# Side-chain swaps in a minibinder directed at TsaE

A lone tryptophan, set in a loop among tyrosines and acidic residues, marks the site considered here on TsaE, a tRNA threonylcarbamoyladenosine biosynthesis protein from the Terrabacteria group. All structures and binding effects described below are predicted rather than measured.

Target sequence: METYQLRNEAETISFGERIGAFLKPNDVIILDGDLGAGKTTLTKGIAKSLGIQRYVKSPTYTIVHEYRDGRIPLFHIDAYRLEEGGADDIGFDEYFDGNGVMVVEWPQYIEEYLPEEYLKIALDLNSDNTQRFLTVEPNGARYEKIEQAIEDEVNGR

Starting minibinder, 88 residues: SERERRELIREFEELLADAKELLSEIRAHPEAGSPKLRELRQHAEYMINRVNMILAELEGGAEVDFEQVRRILRLIQRRFRETKRAFQ

Computed backbone of the complex, before any changes:
């Protein structure tokens, strides 16, 4: 796993675009980290790389946000609001097999639906909130290759 | 109804105040930087953010399914109690 410092919003968007360039249908990203560290901005970058023109979160009551106007659909899941037993009503198995890219926040609330392999991205702030860090944590051979490809791009300058 | 809307706003405002107090206590704790308390801080911050978004929709007069909003209130209240219990 590797950690990268992000200096501003533009770098966060660019990193999301870099990640998105390697994604294929049914890839799963676990998105973790501090509020305000850039999770939405990173996801906007991923969406941009997938050709999604309008990444606008709908009102707060939706657990799954679907964006289907790009080359690969993007399904953004915020599981924090999931009621116990409510996952079956949502149909998460359809999303995970839906040929889209999954971006999942609060995965512990849908743990039984998660695949064994995924790419974890953590966005964190330092103690005084002046520095942002992005950590890439691959789980599985495919995602290890993606992490290596990302690192090669960054270091090949 | 408008009565339901006002009741929900009041309940979310109470939850917001409680979550802000908990967040303040977590941040003031001598071990606030520990992994456990960092996780509890993230829960409290998330709750505050979501409650503020819901309040903005309710106060703005948005058409909402009040039954669904009440279920969300109960869920966030449960998450709050779990976080507070873990902090204590």
């Amino acid at each position: 796993m590797e950690t990268y410092q992000l200096r501003n919003e533009a770098e966060t968007i660019s990193f999301g675009e870099r990640i998105g360039a390697f994604l294929k249908p049914n890839d799963v990203i676990i998105l973790d980290g501090d509020l305000g560290a850039g999770k939405t901005t990173l996801t906007k970058g991923i969406a941009k790389s997938l050709g999604i023109q309008r990444y606008v979160k709908s009102p707060t009551y939706t657990i799954v946000h679907e964006y289907r106007d790009g080359r690969i659909p993007l399904f953004h899941i915020d599981a924090y609001r999931l009621e116990e037993g409510g996952a079956d009503d949502i149909g998460f198995d359809e999303y995970f097999d839906g040929n889209g890219v999954m971006v999942v926040e609060w995965p512990q609330y849908i743990e039984e639906y998660l695949p064994e392999e995924y790419l974890k991205i953590a966005l964190d702030l330092n103690s005084d909130n002046t520095q942002r860090f992005l950590t890439v944590e691959p789980n599985g051979a495919r995602y290890e290759k993606i992490e290596q490809a990302i690192e090669d791009e960054v270091n090949g300058r | 109804s408008e009565r339901e809307r006002r009741e929900l706003i009041r309940e979310f405002e109470e939850l917001l105040a409680d979550a802000k107090e908990l967040l303040s206590e977590i941040r003031a704790h001598p071990e606030a930087g520990s992994p456990k308390l960092r996780e509890l801080r993230q829960h409290a911050e998330y709750m505050i953010n979501r409650v503020n978004m819901i309040l903005a929709e309710l106060e703005g007069g948005a058409e909402v399914d009040f039954e669904q909003v009440r279920r969300i209130l109960r869920l966030i209240q449960r998450r709050f109690r779990e976080t507070k219990r873990a902090f204590q």

Each variant is built on and compared with the parent sequence, meaning the best design so far. The first parent is the starting design, which cannot be placed reliably on the target.

## 1. R79->Y

The swap R79->Y, in binder helix 3, underperforms in silico. An aromatic ring replaces a positive charge, but neither design has a dependable pose, so contacts cannot explain the decline.

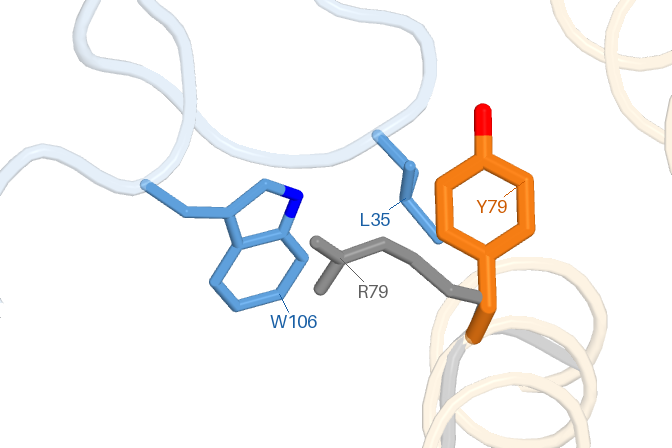
R79->Y near target L35 and W106, with the old binder laid onto the new pose, the old side chain gray, the new one orange and target residues blue. Here and below, any dashes link polar atoms that lie close in one sampled model; only those that persist from model to model count as bonds in the text.

## 2. I54->M

With I54->M, in binder helix 2, predicted binding is essentially unchanged. A flexible hydrophobic side chain replaces a branched one, and placement remains uncertain. The starting design stays the parent.

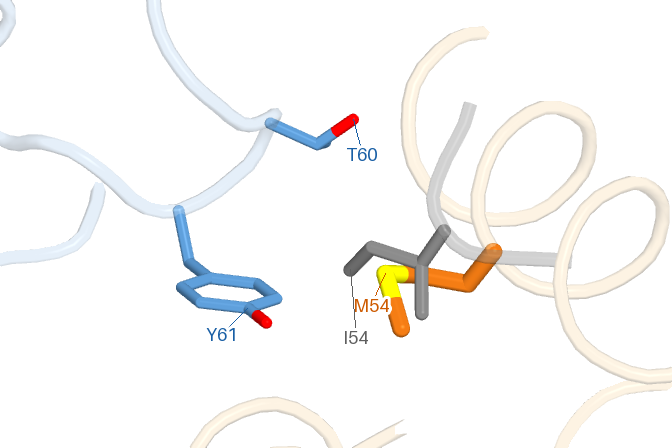
I54->M with target T60 and Y61.

## 3. E45->Y and Y46->I

Combining E45->Y and Y46->I gives a poorer predicted binder. The pair removes a negative charge and shifts the aromatic ring one position along helix 2. There are no reliable contacts to interpret, and neither swap is kept.

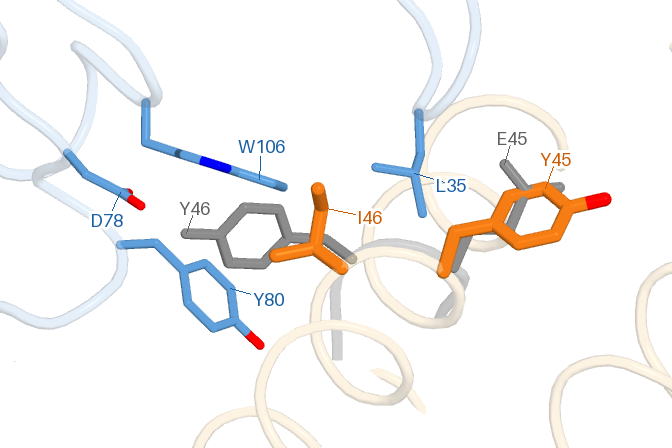
E45->Y and Y46->I with target L35, D78, Y80 and W106.

## 4. R50->W and I54->S

The variant carrying R50->W and I54->S, both in helix 2, ranks far higher and becomes the parent sequence. The binder now adopts a well-defined pose, with its W50 against target Y80 and R81, while its S54 makes no lasting contact.

An indole offers a broad face to tyrosine and arginine side chains, whereas the original arginine may have been repelled by target R81. This suggests a role for the tryptophan, although the two swaps are not tested apart.

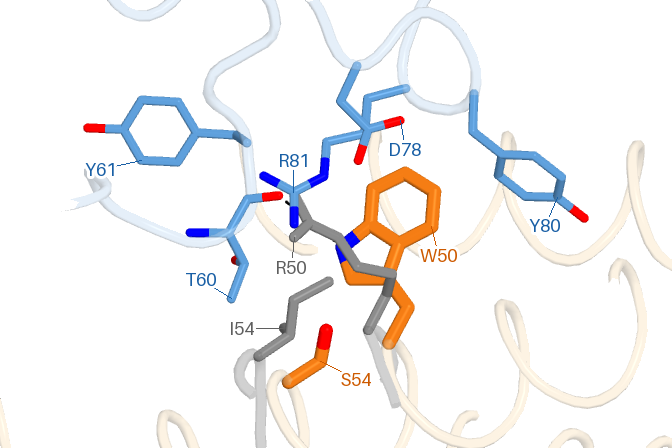
R50->W and I54->S with target T60, Y61, D78, Y80 and R81.

## 5. Y46->M and E82->L

Together, Y46->M in helix 2 and E82->L in helix 3 sharply reduce predicted binding. In the parent, binder Y46 hydrogen-bonds to target D78 and R81 and rests against D78, Y80 and W106, while binder E82 has no persistent partner. The variant loses its defined pose. Removal of the ring and hydroxyl is the likelier cause, though the leucine may contribute.

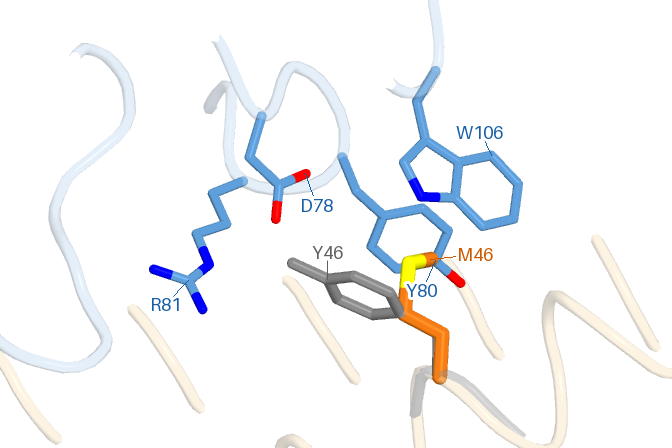
Y46->M, with the variant laid onto the parent's pose, beside target D78, Y80, R81 and W106.

## 6. N49->H

N49->H, in helix 2, yields a much poorer predicted binder. The asparagine has no consistent contact, whereas histidine reaches target L35. Binder Y46 gains contact with L35 and a hydrogen bond to target E105, but loses its bond to R81. Binder H43 switches to a backbone hydrogen bond with target Y80. The added bulk appears to disturb neighbouring interactions.

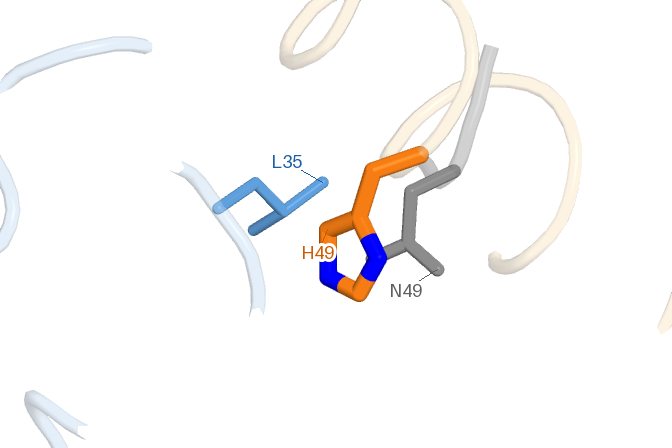
N49->H beside target L35.

## 7. E45->D and M53->S

The helix 2 pair E45->D and M53->S outperforms the parent in silico, and both swaps are carried forward. Binder E45 only grazes target L35, while the shorter aspartate settles against it with the same charge. Binder M53 brushes target T60 and R81, and serine retains only the marginal T60 contact. Smaller side chains may ease the fit here, but neither swap can be credited alone.

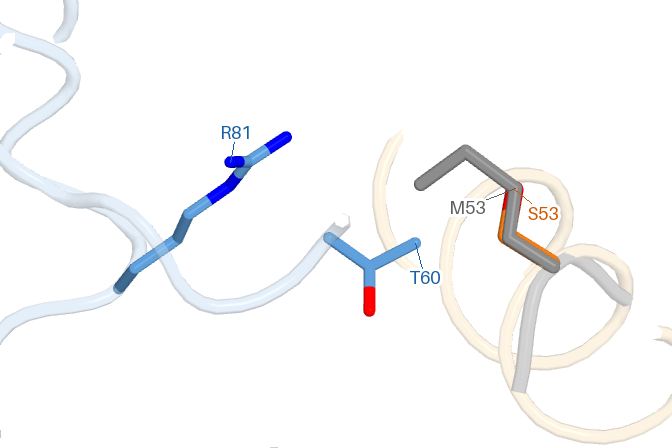
M53->S with target T60 and R81.

## 8. R41->H and R79->A

With R41->H in helix 2 and R79->A in helix 3, the design ranks far lower. In the parent, binder R41 forms a salt bridge with target D34. Binder R79 hydrogen-bonds to the backbone of target Y80 and L82 and lies against Y80 and Y109. The variant cannot be placed reliably, plausibly because neither replacement has arginine's reach or dependable charge. Either loss could be responsible.

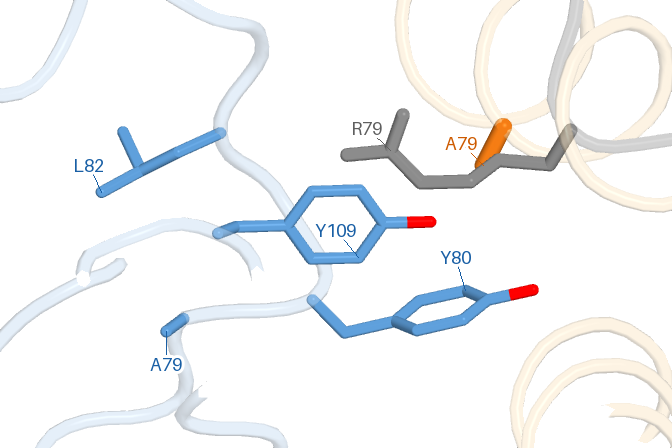
R79->A with target A79, Y80, L82 and Y109.

## 9. N49->H

Applied to the parent that carries D45 and S53, N49->H again greatly reduces predicted binding. Histidine turns a glancing contact with target L35 into a fuller one. Binder Y46 loses both its hydrogen bond and its packing with target D78, instead meeting L35 and bonding to K39. Binder H43 again shifts to a backbone bond with target Y80. In both backgrounds, histidine seems to draw Y46 away from a preferred partner.

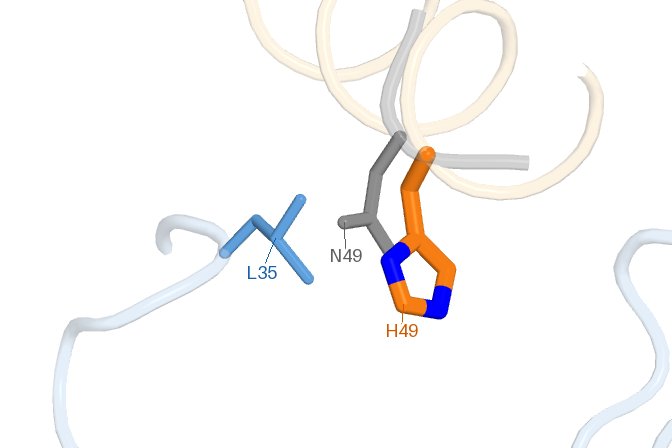
N49->H and the neighbouring target residue L35.

## 10. Y46->K and S53->Y

Y46->K and S53->Y, both in helix 2, underperform by a wide margin in silico, leaving no trustworthy pose. Lysine could in principle pair with target D78, but it lacks a ring for Y80 and W106 and brings positive charge near R81. The new tyrosine might also crowd target T60, which serine only skims, so the cause remains ambiguous.

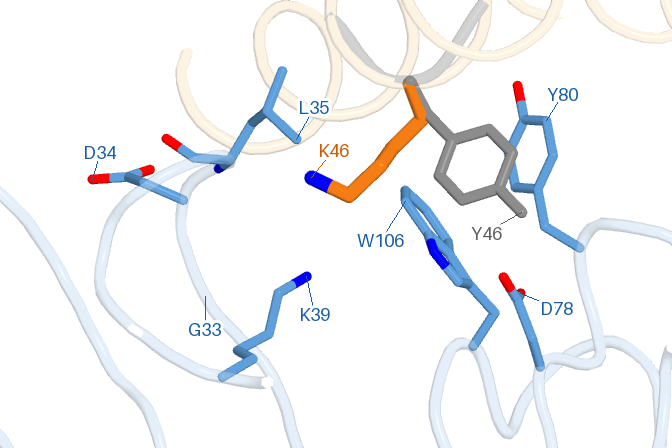
Y46->K, with the variant laid onto the parent's pose, among target residues including K39, D78, Y80 and W106.

## 11. Q42->I and E82->R

Pairing Q42->I in helix 2 with E82->R in helix 3 produces a far poorer predicted binder. Position 42 trades a hydrogen bond to target D34 for nonpolar contact with W106. Position 82 loses its faint contact with target Y109, and binder L75 parts from target E83. The new packing may not repay the lost polar bond, although the charge reversal could also matter.

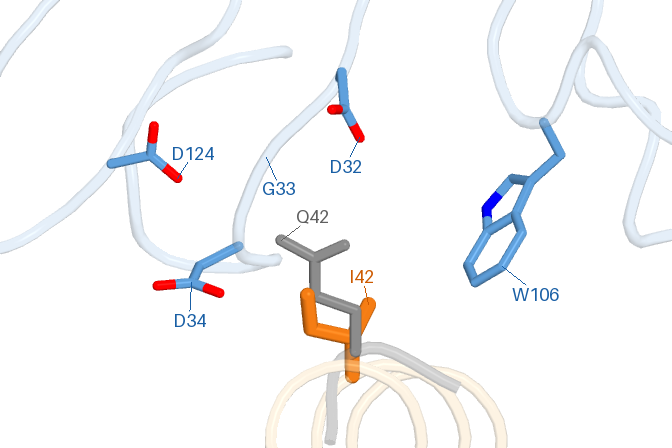
Q42->I with target D32, G33, D34, W106 and D124.

## 12. H43->K and N49->I

The helix 2 variant with H43->K and N49->I ranks much lower. Lysine still lies against target Y80 and W106, but a backbone hydrogen bond replaces histidine's bond to Y80. Isoleucine sits more fully against target L35. Binder M47 loses target Y80, while binder W50 gains T60. The pattern echoes N49->H and may again reflect excess bulk at 49, though neither swap is isolated.

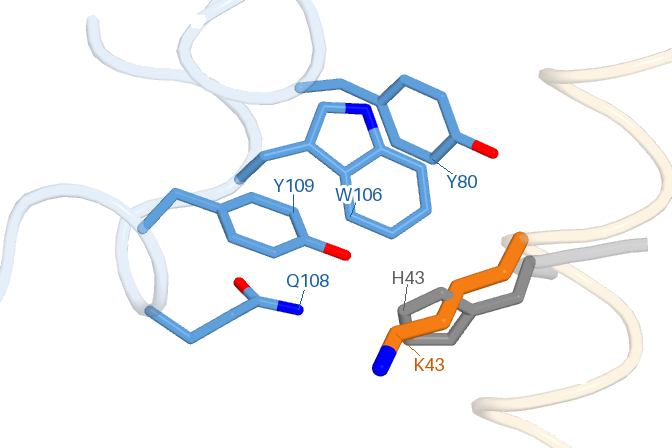
H43->K with target Y80, W106, Q108 and Y109.

## 13. D45->N

D45->N, in helix 2, leaves predicted binding about the same and is not kept. The neutral amide stays against target L35 and also contacts and hydrogen-bonds to D34. Binder Q42 gives up its own bond to D34 for simple packing, and binder W50 picks up target T60. One hydrogen-bond donor apparently substitutes for another.

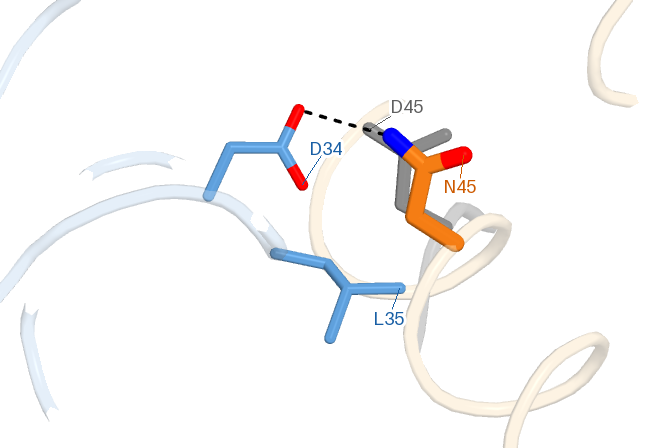
D45->N with target D34 and L35.

## 14. Y46->F

After Y46->F, in helix 2, predicted binding is strongly reduced. Phenylalanine still nestles among target D78, Y80, R81 and W106, and binder W50 gains contact with target T60, but the hydrogen bonds to D78 and R81 disappear. Because only the hydroxyl is removed, this variant argues that a ring alone is insufficient: the charged target groups probably need a polar partner once covered.

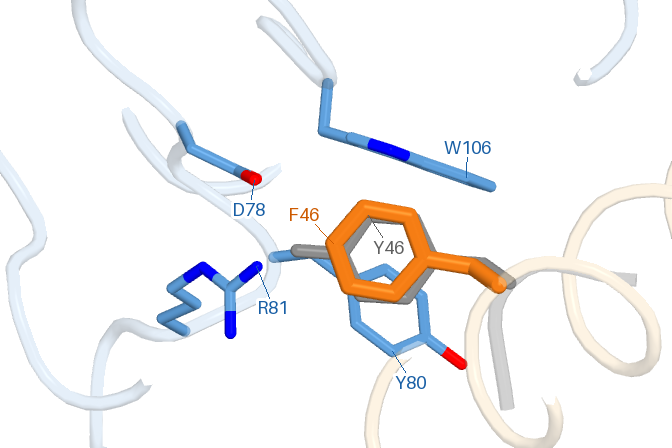
Y46->F with target D78, Y80, R81 and W106.

## 15. S54->L

S54->L, in helix 2, improves predicted binding and is retained. Where serine has no regular partner, leucine reaches target T60 and Y61. Binder E57 also gains packing and a hydrogen bond with Y61, so the benefit probably comes from extending the interface along this loop. Isoleucine and methionine at 54 give no reliable pose in the earlier designs with R50, suggesting that hydrophobicity here is not enough by itself.

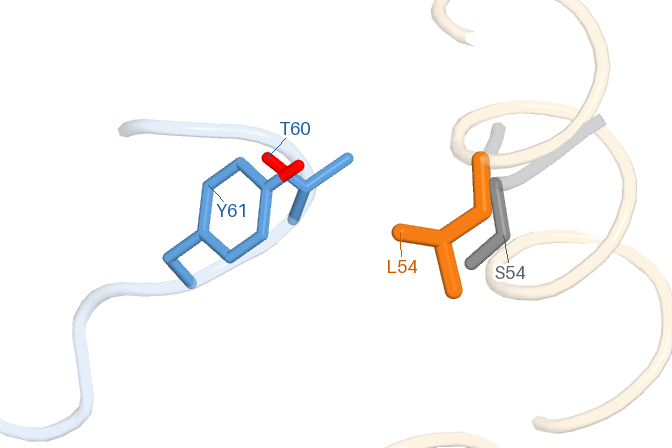
S54->L with target T60 and Y61.

## The resulting design and what TsaE favors

Variant 15 is the best design overall. It ranks far above the start, has a confidently predicted interface, and carries the net swaps E45->D, R50->W, M53->S and I54->L.

Final sequence: SERERRELIREFEELLADAKELLSEIRAHPEAGSPKLRELRQHADYMINWVNSLLAELEGGAEVDFEQVRRILRLIQRRFRETKRAFQ

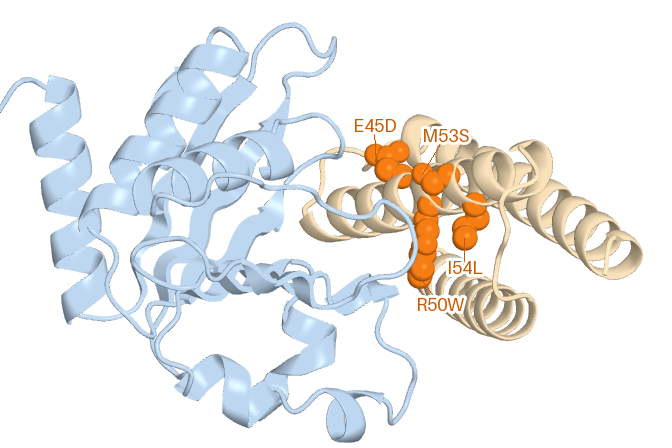
The final complex, with the target pale blue, the binder pale orange and side chains that differ from the start as orange spheres.

The predictions favor an aromatic centre on binder helix 2. Position 46 calls for tyrosine, with its ring against target Y80 and W106 and its hydroxyl bonded to D78 and R81. Binder H43, M47 and W50 also gather around target Y80. Farther along, leucine at 54 covers the target's T60 and Y61, joined at Y61 by binder E57, Q68, V69 and I72.

Around this centre, the modelled interface answers acidic target residues with arginines: binder R38 pairs with D32 and D124, R41 with D34, R71 with E83, and R78 with E84. Binder R79 bonds to the target backbone and Q42 to target D34. Support for these roles comes from contacts and, for some, from paired swaps, so their individual worth is less certain.

Compact polar side chains appear to suit binder positions 45, 49 and 53. The predictions disfavor removing the hydroxyl at 46, enlarging 49, or stripping the arginines at 41 and 79 together. They favor added packing where it leaves the central hydrogen bonds intact.